# Reshaping a nanobody against a PIN-family toxin

The nanobody covered a mostly helical patch on its target, a putative PIN-family toxin component of a bacterial toxin-antitoxin system. Two helices and their adjoining loops presented hydrophobic side chains bordered by charged ones.

Target sequence: MKVIIDTNVLLSAAWKDKTPEEVVLWILSQDDWEWVVSEDILTEYREVIHREKFGLDSEILDRWETIIRELTTLIDINIDIEFPRDKRDAKFLACALISQADYFITGDKDFSEAKKIINTTVISVSAFKNLVIQK

Starting nanobody: QVQLVESGGGLVQAGGSLRLSCAASGYNPEILVVGWFRQAPGKEREGVAAMFSFSDVRLYADSVKGRFTISRDKGKNTVYLQMDSLKPEDTATYYCAARFAGGANARELQWGQGTQVTVSS

Backbone model:
Amino acid sequence: MKVIIDTNVLLSAAWKDKTPEEVVLWILSQDDWEWVVSEDILTEYREVIHREKFGLDSEILDRWETIIRELTTLIDINIDIEFPRDKRDAKFLACALISQADYFITGDKDFSEAKKIINTTVISVSAFKNLVIQK
Amino acid sequence: QVQLVESGGGLVQAGGSLRLSCAASGYNPEILVVGWFRQAPGKEREGVAAMFSFSDVRLYADSVKGRFTISRDKGKNTVYLQMDSLKPEDTATYYCAARFAGGANARELQWGQGTQVTVSS
């Protein structure tokens, strides 16, 4: 199983919000799940978690730097695929298409155009916990 | 190369307790993620418990919550699974598995060879 995680979900986990942290940690504890990323996604992760306005302390930053460097699977995105109605999320949708990701964990978003070419289930953090982890 | 070695398995009566140990031998890089898995004959392997070097969160399968406790010895890089109130359905081969910091294998679980736990009624 392959999962893509929205930057805001990562940030919530780094703040130790209970459900986002538990979901990310559960994925990292499984032998048959991969947290997939692209270079563009990693760049966004690092940029966002280091923003001073979020106030993450240096120990937390070092831990999440280690996690995203060592515990993710890097997918090479060699094709230029456009998502004109979903430009903010284009890097995640491109990664979903190329990796054949099973889940994209994010907030409530409408991807009706992108869903014509991807088979990824777009799911909230709480729904992932209740429907995938806890079944 | 790091090797994981489980110990503490055996035969126990229902309602009894066992403590499994998992020790890393050889060069000891930091354990990022460590967990216990089990597999009964004819069944798929399942996650039982997990812990992390970067969080105090402990994860447990619903079937073992309140009965099993994962812990570790910070000084010796040894991980434990305390199993209390054992039931016949806990009978399985128990495996330790870990993700180590640094090097090519961090994204892959490194597995021990397993230890048998048998719970008789």
């Amino acid at each position: 199983m392959k999962v893509i995680i929205d930057t805001n979900v990562l940030l919530s986990a780094a703040w130790k919000d209970k459900t986002p942290e538990e979901v990310v940690l559960w994925i990292l504890s499984q032998d048959d799940w991969e947290w997939v990323v692209s270079e563009d996604i990693l760049t966004e992760y690092r940029e966002v978690i280091h923003r001073e306005k979020f106030g993450l302390d240096s120990e937390i930053l070092d831990r999440w730097e280690t996690i995203i460097r060592e515990l993710t699977t890097l997918i090479d995105i060699n094709i230029d695929i456009e998502f004109p109605r979903d430009k903010r999320d284009a890097k995640f949708l491109a990664c979903a298409l190329i990796s054949q990701a099973d889940y994209f964990i994010t907030g409530d978003k409408d991807f009706s155009e992108a869903k014509k070419i991807i088979n990824t289930t777009v799911i909230s953090v709480s729904a992932f916990k209740n429907l995938v982890i806890q079944k | 190369q790091v090797q994981l070695v489980e110990s503490g398995g055996g035969l126990v009566q229902a309602g009894g307790s066992l403590r499994l140990s998992c020790a890393a031998s050889g060069y000891n890089p930091e354990i990022l993620v460590v967990g216990w898995f089990r597999q009964a004959p004819g069944k798929e392997r399942e996650g039982v418990a997990a812990m992390f070097s970067f969080s105090d969160v402990r994860l447990y399968a619903d079937s073992v919550k309140g009965r099993f406790t994962i812990s570790r010895d910070k000084g010796k890089n040894t991980v434990y699974l305390q199993m209390d109130s054992l039931k016949p359905e806990d009978t399985a081969t128990y495996y330790c598995a870990a993700r180590f910091a640094g090097g090519a294998n961090a994204r892959e679980l490194q597995w021990g060879q397993g230890t048998q736990v048998t719970v008789s009624s």

Residues are numbered sequentially along each chain, without an antibody numbering scheme. At the start, the binder's CDR2 lay mainly over target E21 to S29, CDR1 and CDR3 reached target L71, and framework R45 formed a salt bridge with target D31. Every structure and outcome here was computed by prediction, and none was measured. Each variant was built on the running best and compared with it.

## 1. E30D

Binder E30, in CDR1, had no lasting contact with the target. With E30D introduced, the predicted affinity rose, and this variant became the running best. D30 just brushed target R63. The shorter side chain may have held its negative charge more favorably near that arginine, though so faint a contact explained little.

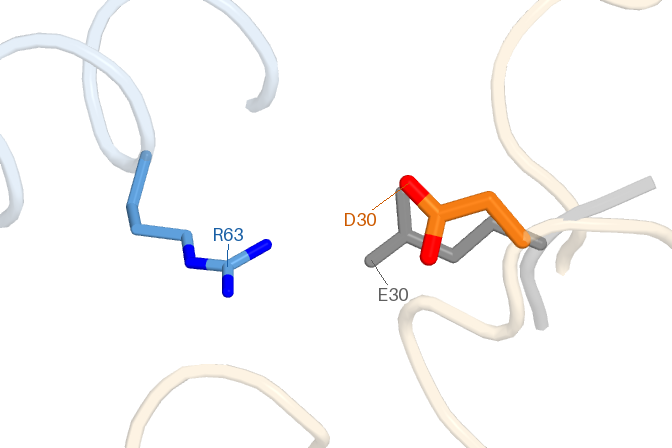
E30D is shown near target R63, with the old side chain in gray, the new one in orange and target residues in blue. Throughout, dashed lines are the polar contacts of just the one model drawn; the description keeps to bonds found in a majority of the models.

## 2. L32I/A106S

Binder L32 (CDR1) rested against target T66 and L71, while A106 (CDR3) grazed E70 and L71. L32I/A106S was a predicted gain for binding, and both changes were carried forward.

I32 traded T66 for the more hydrophobic I67 and kept L71, while S106 lay against E70 and hydrogen-bonded to it. Either could have helped, despite lost contacts between binder F52 and target S29 and between binder R107 and target T73.

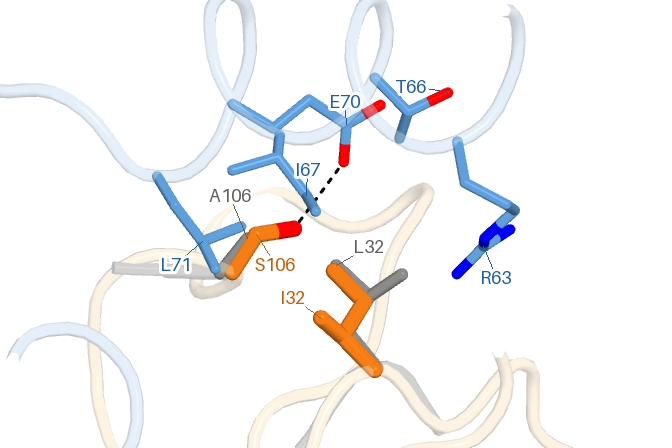
L32I and A106S are shown with target R63, T66, I67, E70 and L71.

## 3. I32V/A50L

Binder I32 sat against target I67 and L71, and A50 (CDR2) only skimmed S29. With I32V/A50L in place, the target was predicted to be engaged far worse than by the running best. The binder could not be placed reliably, leaving no contacts to interpret. Valine may have fallen short of the hydrophobic patch, or leucine may have crowded the interface.

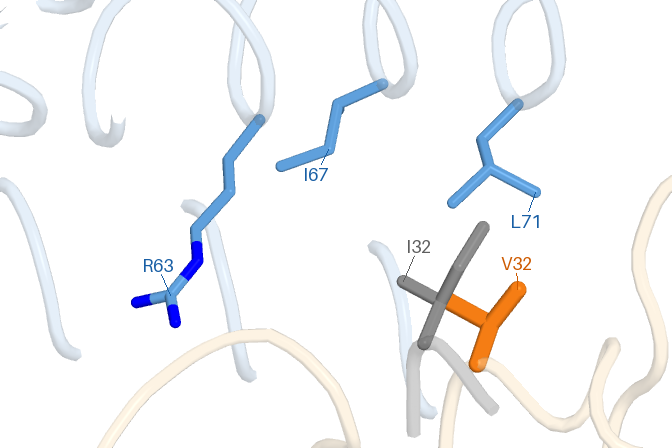
I32V is shown with target R63, I67 and L71.

## 4. L59V/S106D

Binder L59 (CDR2) leaned on target L25 and W26, and S106 hydrogen-bonded to E70. The L59V/S106D variant lost much of its predicted affinity, and its position on the target was uncertain. Aspartate could have repelled E70, and valine had less reach toward L25 and W26, but the two effects could not be separated.

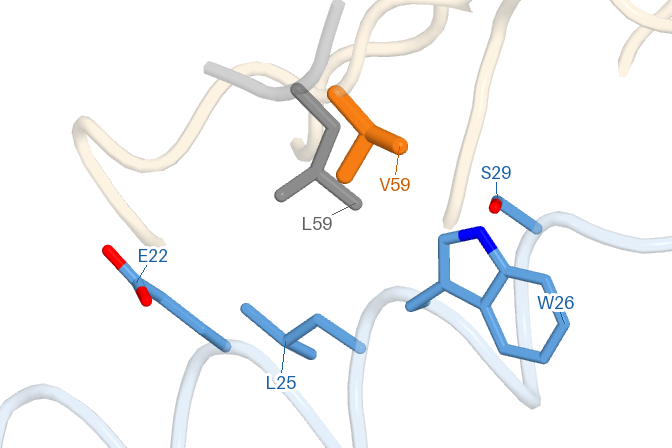
L59V is shown with target E22, L25, W26 and S29.

## 5. G102S/S106N

Two binder CDR3 residues hydrogen-bonded to target E70, G102 through its backbone and S106 alongside it. Owing to G102S/S106N, the modelled complex weakened sharply.

S102 kept the backbone bond, but N106 lost its hydrogen bond and only grazed E70 and L71. Asparagine may have fitted poorly there, or replacing the flexible glycine may have strained the loop.

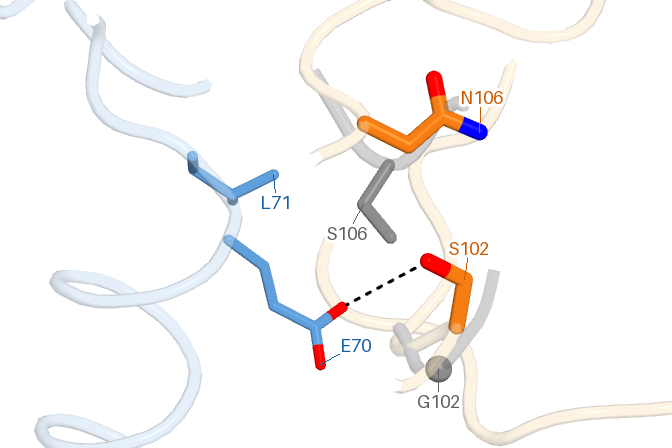
S106N and G102S are shown with target E70 and L71.

## 6. F52L/R99K

Binder F52 (CDR2) contacted target L25. R99 (CDR3) hydrogen-bonded to the backbone of target L28 and Q30 and lay against L71. The predicted binding outcome for F52L/R99K, relative to the running best, was a gain, and both changes were kept.

L52 touched both L25 and W64, while K99 retained the L28 bond and L71 contact but released Q30. Binder V33, A50 and V57 gained contacts with target L28, L25 and E22, respectively. Binder F37 lost target D31, and F54 lost L25. The smaller side chains may have let the surfaces settle together differently, though neither change could be credited alone.

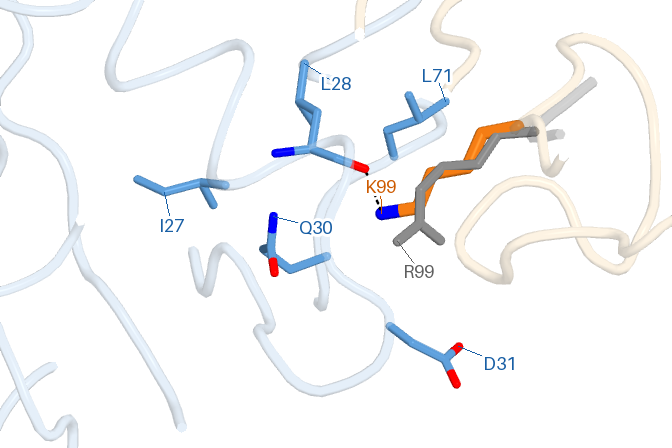
R99K is shown with target I27, L28, Q30, D31 and L71.

## 7. S55T

Binder S55 (CDR2) hydrogen-bonded to target E21. With S55T introduced, the predicted affinity held about steady, and the running best stayed as it was. Threonine made the same bond, and its extra methyl group apparently neither helped nor intruded.

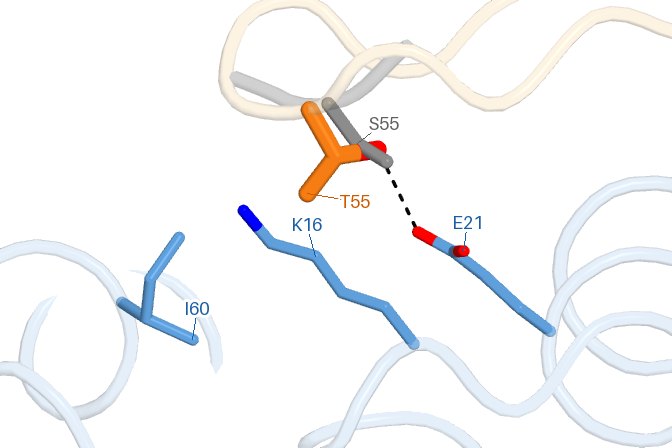
S55T is shown with target K16, E21 and I60.

## 8. F54V/R107F

Binder F54 (CDR2) nestled against target R63, W64 and I67, and R107 (CDR3) stretched along L71, T72 and T73. F54V/R107F was a large predicted loss for binding.

V54 retained only R63, and F107 only L71. Valine probably could not span the surface covered by the ring, while a rigid phenylalanine may have been unable to follow arginine's path. Either could have accounted for the loss.

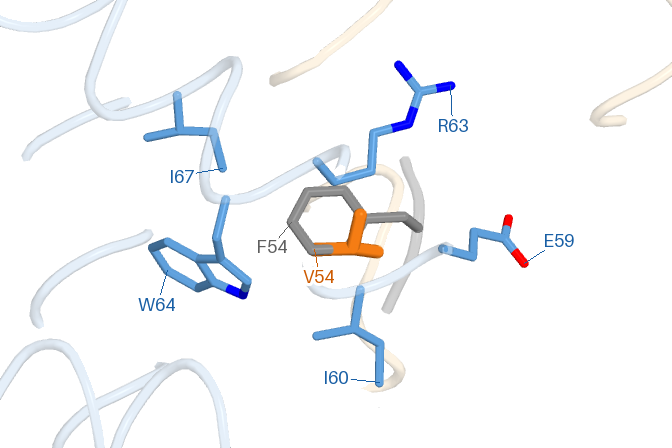
F54V is shown with target E59, I60, R63, W64 and I67.

## 9. D30W/F54Y

In the running best, binder D30 now formed a salt bridge with target R63, and F54 contacted R63, W64 and I67. With D30W/F54Y in place, predicted engagement of the target was much poorer.

W30 found no stable partner. Y54 touched R63 and made a backbone hydrogen bond with it but left W64 and I67, and binder V57 lost target L25. The new bond presumably could not repay the lost charge pair and hydrophobic contacts.

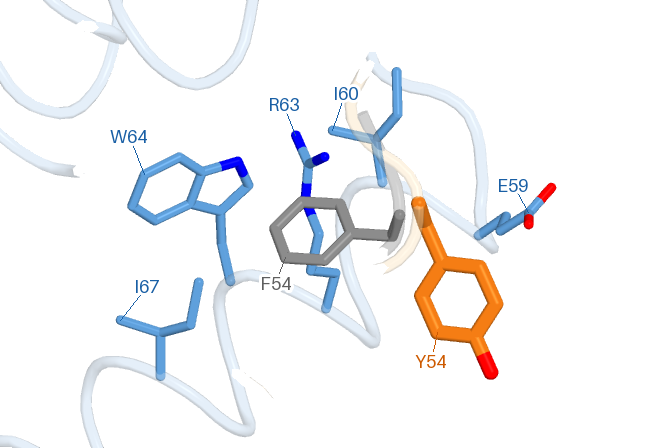
F54Y is shown with target E59, I60, R63, W64 and I67.

## 10. L52W/S106I

Binder L52 lay against target L25 and W64, and S106 now rested on E70 without its earlier hydrogen bond. The L52W/S106I variant suffered a steep drop in predicted affinity, and no trustworthy arrangement of the complex emerged. Both replacements added bulk, so crowding at either site was plausible.

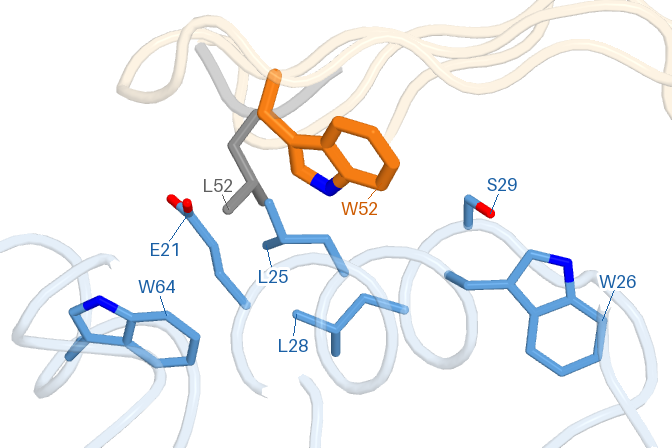
L52W is shown with target E21, L25, W26, L28, S29 and W64.

## 11. L52R/F54L

Binder L52 and F54 together covered target L25, R63, W64 and I67. Owing to L52R/F54L, the complex was predicted to weaken greatly, and the binder's placement became unreliable. Arginine may have brought a charge into hydrophobic surroundings, and leucine may have been a poor substitute for the flat ring.

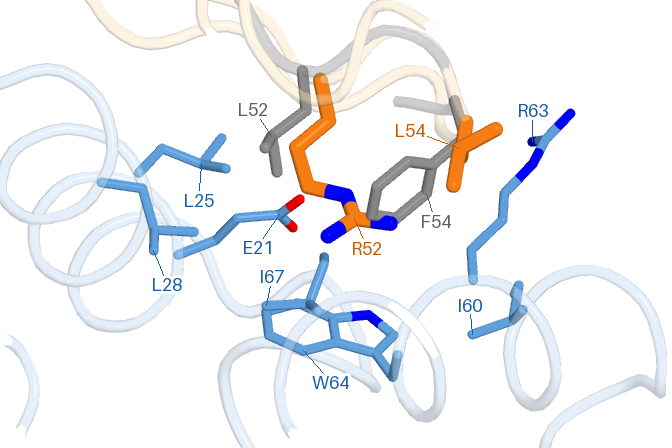
L52R and F54L are shown with target E21, L25, L28, I60, R63, W64 and I67.

## 12. L52D

Binder L52, which touched target L25 and W64, was changed alone here. Against the running best, the computed binding outcome for L52D was a large loss.

D52 still touched L25 but lost W64 and sat close to the like-charged E21. Binder A50 also lost target L25. Repulsion and reduced hydrophobic contact were the likely causes, and this time the loss could be assigned to position 52.

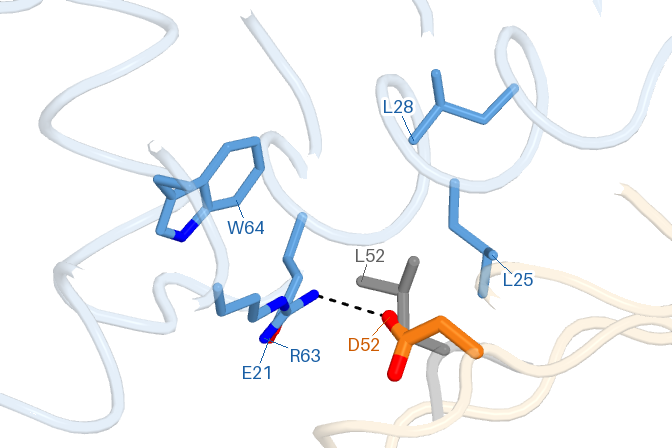
L52D is shown with target E21, L25, L28, R63 and W64.

## 13. V57I/S106A

Binder V57 (CDR2) contacted target E21, E22 and L25, and S106 contacted E70. With V57I/S106A introduced, the expected affinity was essentially unchanged, and neither change was kept. Both new residues touched the same partners as before, suggesting that position 57 had room for another carbon and that the hydroxyl at 106 was dispensable in this design.

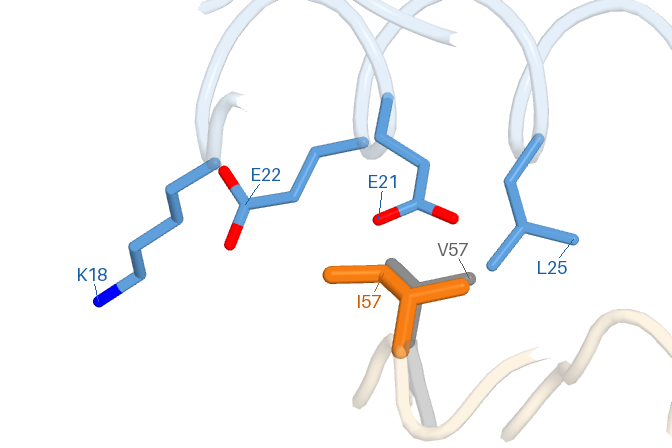
V57I is shown with target K18, E21, E22 and L25.

## 14. S55A/L59F

Binder S55 hydrogen-bonded to target E21, and L59 lay across E22, L25 and W26. S55A/L59F was roughly binding-neutral in the prediction and was not carried forward.

A55 only brushed E21, while F59 kept L25 and W26 and exchanged E22 for I133. Either both changes mattered little, or the ring's new contact offset the missing hydrogen bond.

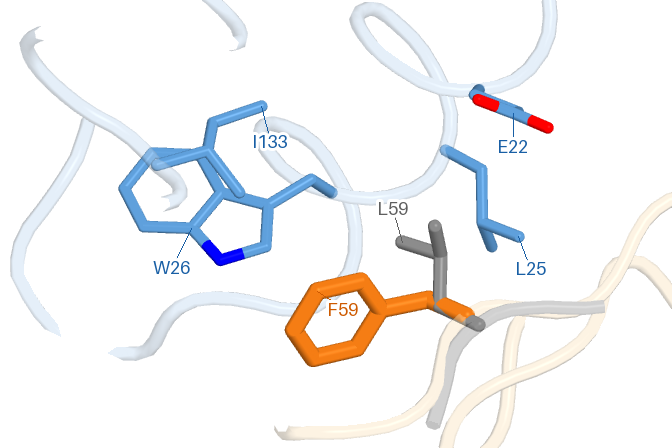
L59F is shown with target E22, L25, W26 and I133.

## 15. I31V/A101D

Binder I31 (CDR1) had no persistent target contact, and A101 (CDR3) lightly touched target R63, T66 and E70. With I31V/A101D in place, the target was predicted to be held far less well than by the running best.

V31 likewise made no lasting contact, whereas D101 brought a negative charge close to E70. Repulsion was the likelier explanation, although an indirect effect of V31 could not be excluded.

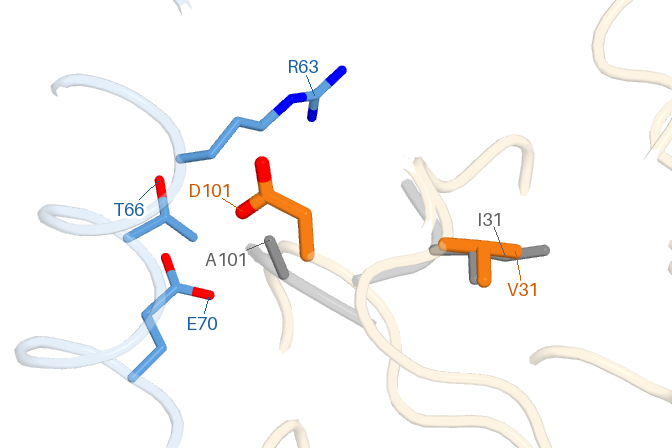
A101D and I31V are shown with target R63, T66 and E70.

## The resulting design

The best design overall was variant 6, carrying E30D/L32I/F52L/R99K/A106S. Its predicted binding was far better than that of the starting nanobody, and its interface was modelled with confidence.

Final nanobody: QVQLVESGGGLVQAGGSLRLSCAASGYNPDIIVVGWFRQAPGKEREGVAAMLSFSDVRLYADSVKGRFTISRDKGKNTVYLQMDSLKPEDTATYYCAAKFAGGANSRELQWGQGTQVTVSS

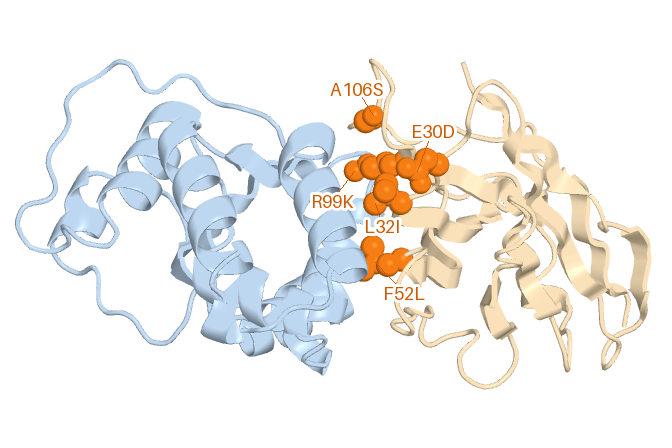
The whole final complex is shown with the target in pale blue, the binder in pale orange and the side chains that differ from the start as orange spheres.

## What this target wants from a binder

The predictions favored a well-fitted hydrophobic center: binder L52 against target L25 and W64, F54 against R63, W64 and I67, and I32 against I67 and L71. Binder V33, A50, V57 and L59 extended this coverage along the helix bearing target L25. Positions 55, 57 and 59 appeared to allow modest variation.

Around that center, the favored design placed an aspartate at binder position 30 near target R63, a lysine at 99 against the L28 backbone, and the long R107 along L71 to T73. Binder G102 and a small serine or alanine at 106 accommodated target E70, while binder R45, L109 and W111 surrounded target D31.

The predictions argued most clearly against aspartate at binder position 52, near target E21. With less certainty, because the changes came in pairs, they also disfavored negative charge at 101 or 106 near target E70, tryptophan or arginine at 52, larger side chains at 106, and replacing F54.